# Changing a minibinder for a Roadblock/LAMTOR2 domain protein

The target is a Roadblock/LAMTOR2 domain-containing protein from Methylocystaceae.

Target sequence: MPTAGKREPAMSRLDEMNKILRKMQSDSPGVEASALISEDGLMIASALTPDLDETRVAGMTATLLNLGTRAAVELARGEVKEVIIRGENGYAVMIDAGRGIMLLALANETSKLGLIFFDMHEAIRSLKKVL

Starting binder sequence: SVVKLIAVKVDNKKYLFFLLKDGTIEVEVGDEVTLLKNAEELKAYEEEVRKTATDPESFGRFLNVVRVLEAFFEEFERRQ

Folding the sequences together gives this model.
């Protein structure tokens, strides 16, 4: 609840971010979990399953994207666009959403990577509208 | 519109700083939203956080963010 005497925006930015994650997961059946994470490695907004530790997920995402950025430069691949982990149970896809924000999606192994990318970019477009 | 989000945690409280194109900063902590219009308001905010902070290491990280926010306000003032 907002405190007395302070002007509240119509909806907080955090509330809008949470809505965007839920809509992406609702529209994308292969996406099992998602999150928005600061470049500093802190969870901003979360649609993770209860078994996932938000602090560890946020830290790992920031570390992996930062390492991917450095690897892209070292290997002459240019600016990193995304980091993808493909494991036996599916994908973890991390995208730099700009403005100090990263988007994480966890998708099952039957997912098509192109559709995951499309849905994640749609979510980023929505995010920029509410920022 | 937001040009940058900066996040920092002090003790177990998460601060989201939305740096806005109009030269102001919006701070969200849980459900609480505060607008910082200038460096004087930022200094007052810092003092409020100092009163409740218990972990020196996390407060130190908060102060590093405050320096960035001060620079943001200074840059905007210089441009007018």
């Amino acid at each position: 609840m907002p405190t007395a005497g302070k002007r509240e925006p119509a909806m907080s930015r955090l509330d809008e971010m949470n809505k965007i994650l839920r809509k992406m997961q609702s529209d994308s059946p292969g996406v099992e979990a998602s999150a928005l994470i600061s470049e500093d490695g802190l969870m901003i907004a979360s649609a993770l399953t209860p078994d996932l530790d938000e602090t560890r997920v946020a830290g790992m995402t920031a570390t992996l994207l930062n390492l991917g950025t450095r690897a892209a430069v070292e290997l002459a691949r240019g600016e990193v666009k995304e980091v993808i982990i493909r494991g036996e149970n599916g994908y973890a896809v991390m995208i730099d959403a700009g403005r100090g924000i990263m988007l994480l999606a966890l998708a099952n192994e039957t997912s098509k990577l192109g559709l995951i990318f499309f849905d994640m970019h749609e979510a980023i477009r929505s995010l920029k509208k509410v920022l | 519109s937001v040009v940058k989000l900066i996040a920092v945690k002090v003790d177990n409280k998460k601060y989201l700083f939305f740096l806005l194109k109009d030269g102001t900063i919006e701070v969200e902590v849980g459900d609480e939203v505060t607008l910082l219009k200038n460096a004087e308001e930022l200094k007052a905010y810092e003092e409020e956080v100092r009163k409740t902070a218990t972990d020196p290491e996390s407060f130190g990280r908060f102060l590093n963010v405050v320096r960035v926010l001060e620079a943001f306000f200074e840059e905007f003032e210089r441009r007018q």

All structures and binding changes here are computer predictions, and none was measured in the lab.

1. What does F18A do? F18, on the binder's second strand, rests against the target's R13, M17 and L131. The modelled interaction gets weaker. Alanine reaches only R13, and the binder settles into a different position with some contacts rearranged. The ring probably fills a largely hydrophobic patch that a methyl group cannot cover.

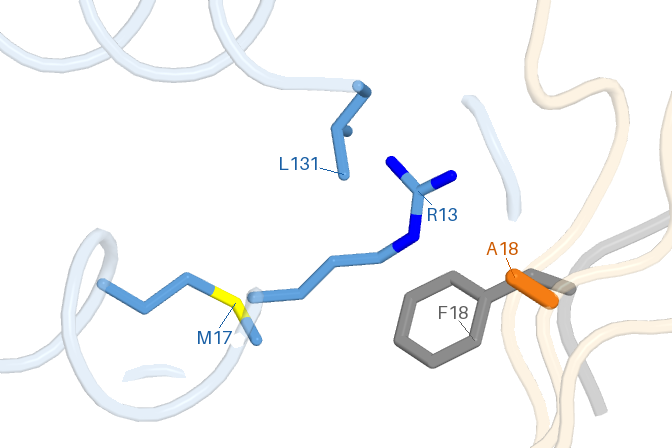
F18A beside the target's R13, M17 and L131, with the old side chain gray, the new one orange and target residues blue. Each close-up shows one of several predicted models, with close polar atoms joined by dashes; a bond that most other predictions lack is treated as absent in the text.

2. How does F18N+V33I fare? The same ring goes, along with a fourth-strand valine that touches the target's P9. The predicted loss is large, and no reliable binding arrangement emerges. A small polar asparagine plausibly suits the patch around M17 poorly, though the two changes are not separated here.

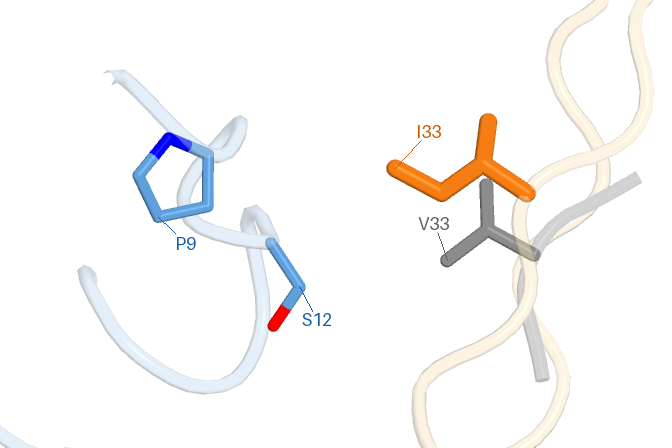
V33I with the target's P9 and S12.

3. What about F18Y+E28D? Besides F18, this replaces a third-strand glutamate that lies against the target's R13 and hydrogen bonds to its backbone. The modelled interaction holds steady, so the starting design remains the running best. Tyrosine keeps contact with R13 and M17, while the shorter aspartate only grazes the target's L14. Retaining an aromatic ring may be what preserves the fit.

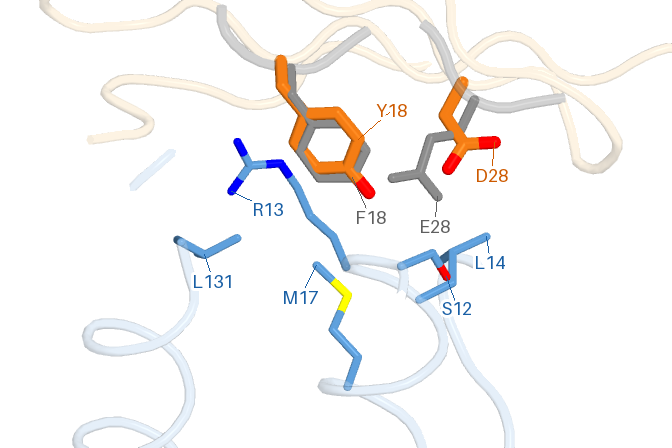
F18Y+E28D among the target's S12, R13, L14, M17 and L131.

4. What happens with K14M+L20K? Both sit on the binder's second strand, where K14 touches the target's M43 and bonds to its backbone, and L20 brushes the target's R13. There is no real predicted change, and neither is kept. Methionine leans on the target's L42 instead, and the new lysine brings a like charge near R13. Both positions seem tolerant.

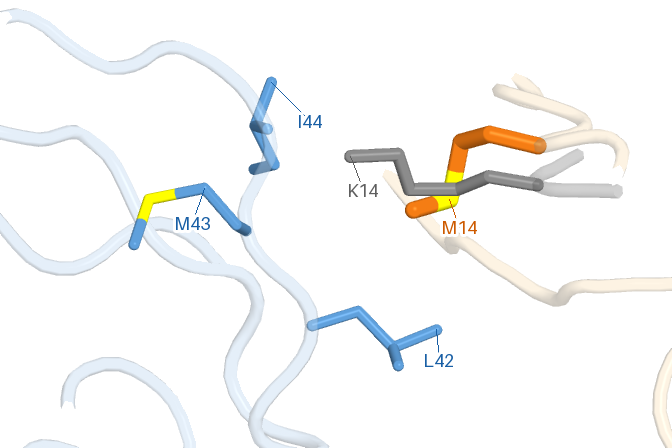
K14M near the target's L42, M43 and I44.

5. How does the interface respond to A7K+L16F? The binder's A7, on the first strand, sits against the target's L42, and L16, on the second, lightly touches the target's I44. The modelled interaction gets much weaker, leaving no dependable complex. Both replacements are larger, so crowding is a reasonable guess, but either could be responsible.

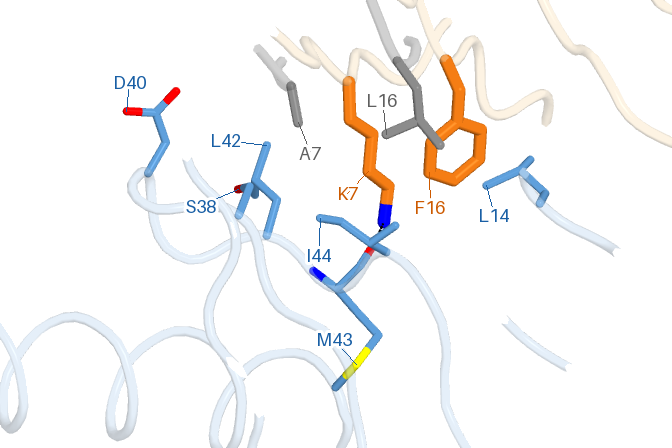
A7K+L16F with the target's L14, S38, D40, L42, M43 and I44.

6. What comes of L5Q? This first-strand leucine nestles against the target's I44 and I101, and its backbone hydrogen bonds to that of the target's R99. The result is a large predicted loss, with the binder no longer placed convincingly. Glutamine is similar in size, so the likely problem is a polar amide pressed against hydrophobic side chains.

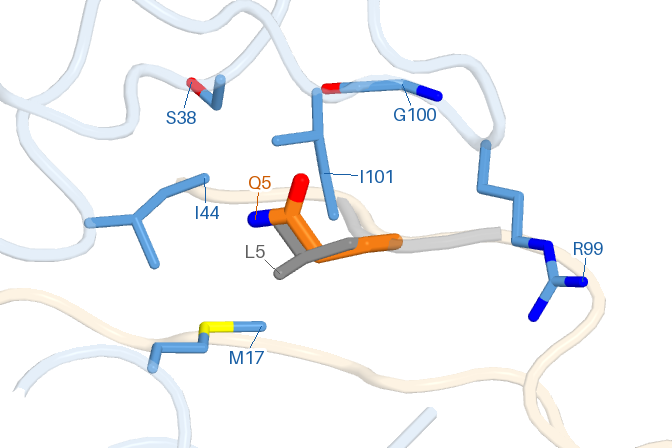
L5Q laid onto the earlier design's pose, with the target's M17, S38, I44, R99, G100 and I101.

7. What does K9N do? Further along the binder's first strand, K9 lies against the target's L42. Predicted binding stays level, and the change is dropped. Asparagine still touches L42, and the binder's K14 adds a hydrogen bond to the backbone of the target's I44. This contact apparently needs neither lysine's length nor its charge.

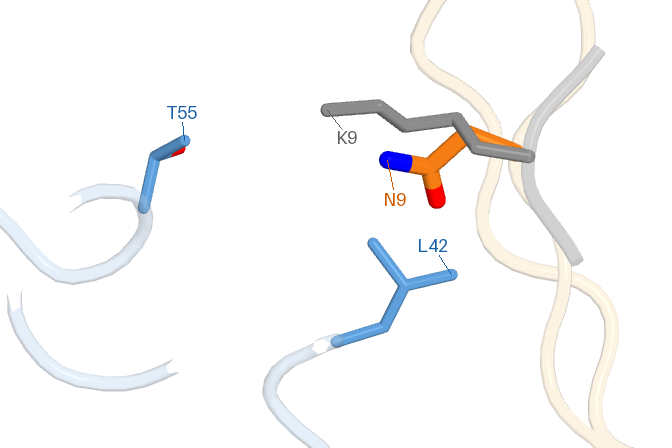
K9N beside the target's L42 and T55.

8. Where does K4L+E26Y lead? The binder's K4, on the first strand, forms a salt bridge with the target's E39 and touches G100, while E26, on the third, pairs with the target's R13. The modelled interaction weakens sharply, and no trustworthy arrangement is found. Neither replacement is charged, so losing these pairings is the probable cause, in unknown shares.

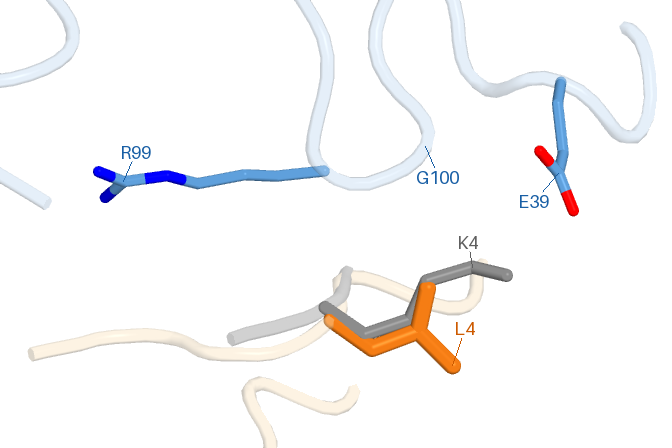
K4L laid onto the earlier design's pose, with the target's E39, R99 and G100.

9. And K4R+A7Y? This changes the lysine paired with the target's E39 and the alanine facing its L42. A large predicted loss follows. Arginine keeps the salt bridge, and tyrosine spreads over the target's L42, M43 and I44, but the binder's K14 loses its hold on M43. Bulk at position 7 is a suspect, as in design 5, though it is not tested alone.

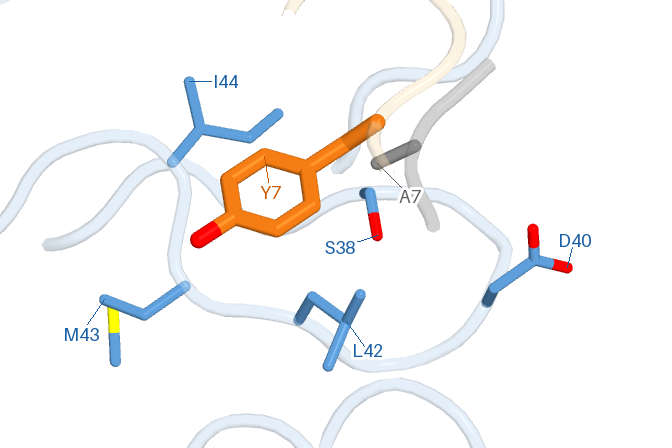
A7Y against the target's S38, D40, L42, M43 and I44.

10. What is the effect of V8I+L20Y? The binder's first-strand V8 only skims the target's L42, and L20 does the same at R13. The modelled interaction becomes far weaker. Isoleucine adds little contact and tyrosine hydrogen bonds to R13, but the binder moves, giving up contacts through its V2, K4 and K14. The added bulk may disturb the fit more than the new bond helps.

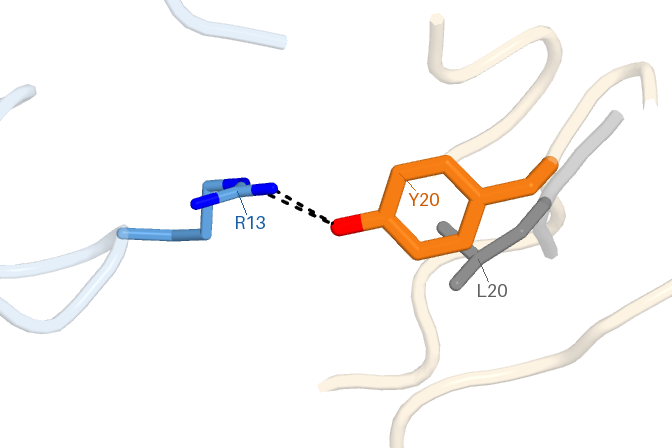
L20Y next to the target's R13.

11. How does D31K+V33I compare? D31, in a binder loop, has no lasting contact with the target, and V33 touches the target's P9. This is a predicted gain, and the design becomes the running best. Lysine grazes P9, while isoleucine lies against the target's R7 and S12. A closer fit to the target's N-terminal loop may explain it, though neither change can take sole credit. V33I's presence here also points to F18N as the trouble in design 2.

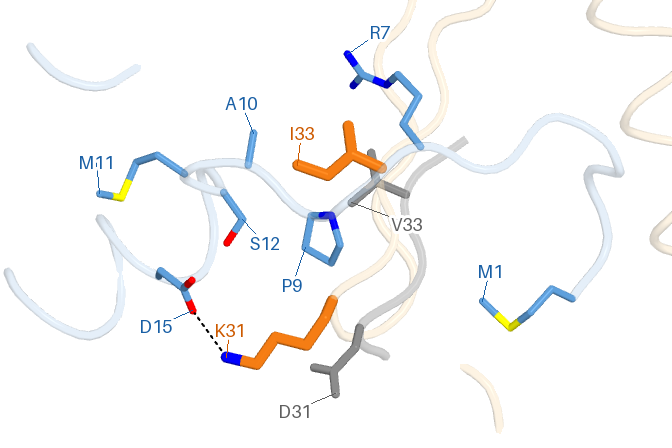
D31K+V33I with the target's M1, R7, P9, A10, M11, S12 and D15.

12. What does L35D do on this background? L35, on the binder's fourth strand, makes no consistent contact with the target. The modelled interaction is essentially unchanged, so leucine stays. Aspartate forms a salt bridge with the target's R7 and a backbone hydrogen bond with G5, while the binder's K14 loses a contact with the target's M43. The new bonds bring no evident net benefit.

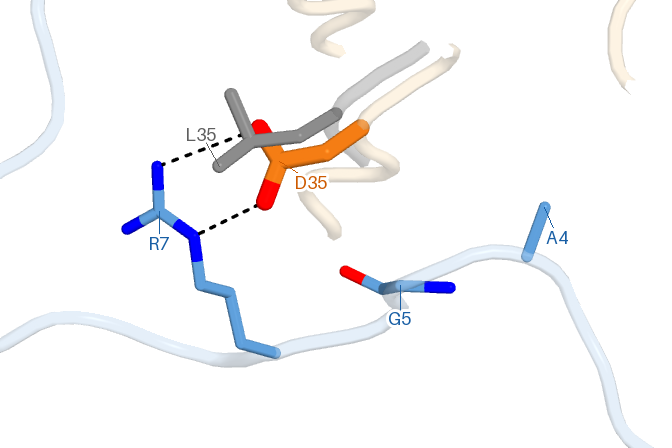
L35D near the target's A4, G5 and R7.

13. What happens with K4S? In the running best, the binder's K4 still pairs with the target's E39. The modelled interaction gets weaker. Serine makes only glancing contact with the target's R99, and the salt bridge is gone. With no second change involved, this suggests that the charge pair contributes.

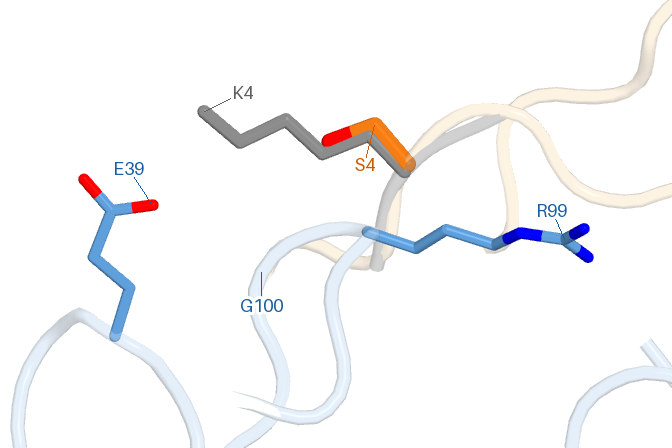
K4S with the target's E39, R99 and G100.

14. What about K9E? This reverses the charge of the binder lysine lying against the target's L42. The prediction shows neither gain nor loss, and the running best stands. Glutamate touches L42 too, as asparagine does, so charge seems unimportant here.

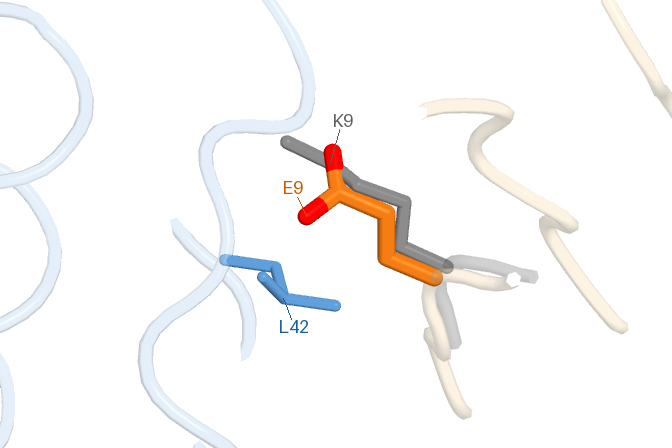
K9E beside the target's L42.

15. How does L20E+E48S fare? The binder's L20 brushes the target's R13, and E48, in the binder's first helix, has no regular partner on the target. Predicted binding is about the same, and the pair is set aside. Glutamate makes a salt bridge with R13, serine stays out of contact, and the binder repositions. Since lysine at position 20 also leaves the prediction level, charge there appears to matter little.

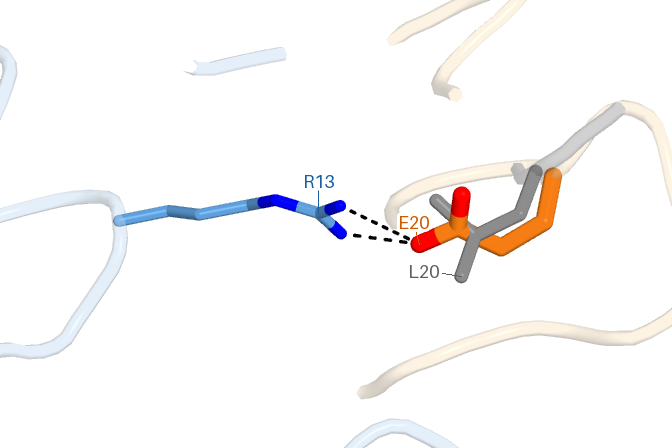
L20E next to the target's R13.

16. What comes of V68R? This valine, in the binder's second helix, has no stable contact with the target. The modelled interaction gets stronger, making this the running best. Arginine forms salt bridges with the target's E39 and D40. Its long, positive side chain probably spans a gap to this acidic loop that valine cannot.

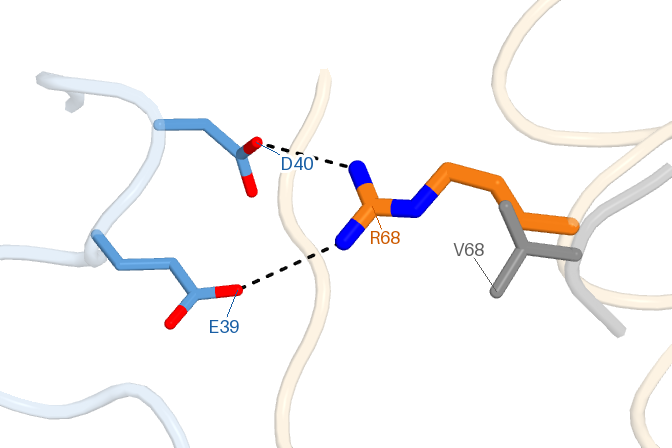
V68R with the target's E39 and D40.

17. What does F18Y+L35D do now? In the running best, F18 rests on the target's R13, M17 and L131, and L35 has a backbone hydrogen bond to the target's G5. The outcome is a predicted gain, and both changes are kept. Tyrosine preserves the ring's contacts, aspartate adds a salt bridge with the target's R7, and the binder's E28 gains contact with the target's L14. Both changes appear in earlier designs without a gain, so context may matter, and the contacts do not settle which helps.

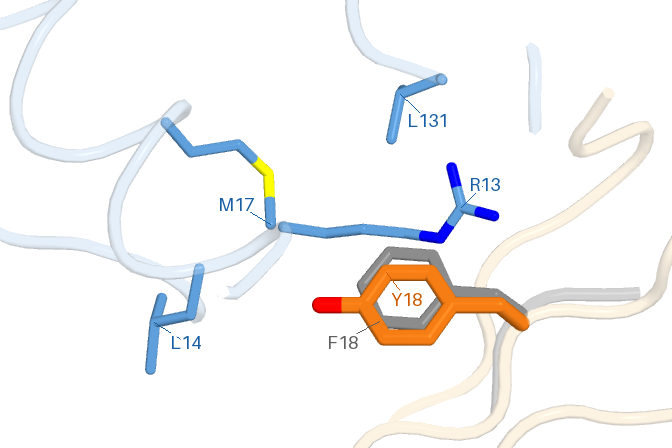
F18Y among the target's R13, L14, M17 and L131.

Design 17 is the best overall. It carries F18Y+D31K+V33I+L35D+V68R, and its interface is confidently modelled and predicted to be much stronger than the starting one.

Final binder sequence: SVVKLIAVKVDNKKYLFYLLKDGTIEVEVGKEITDLKNAEELKAYEEEVRKTATDPESFGRFLNVVRRLEAFFEEFERRQ

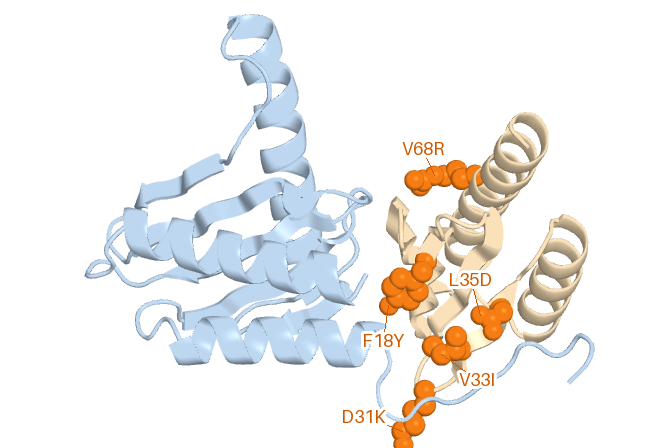
The final complex, with the target pale blue, the binder pale orange and side chains that differ from the start as orange spheres.

The predictions favor a hydrophobic center: leucine at binder position 5 against the target's M17, I44 and I101, and phenylalanine or tyrosine at position 18 against its R13, M17 and L131. Around that center they favor long, positive side chains facing the target's acidic loop, with the binder's K4 reaching E39 and R68 reaching both E39 and D40. The best design also holds the target's N-terminal loop through I33 and D35, and pairs its E26 with the target's R7 and R13, although these positions only show an effect alongside other changes.

Binder position 9 accepts varied polar side chains, and position 20 appears to accept either charge. The predictions argue against a polar residue at position 5, a small one at 18, or removing the charge at 4. Less certainly, because the evidence comes from paired changes, they discourage added bulk at positions 7 and 16 and an aromatic ring at 20.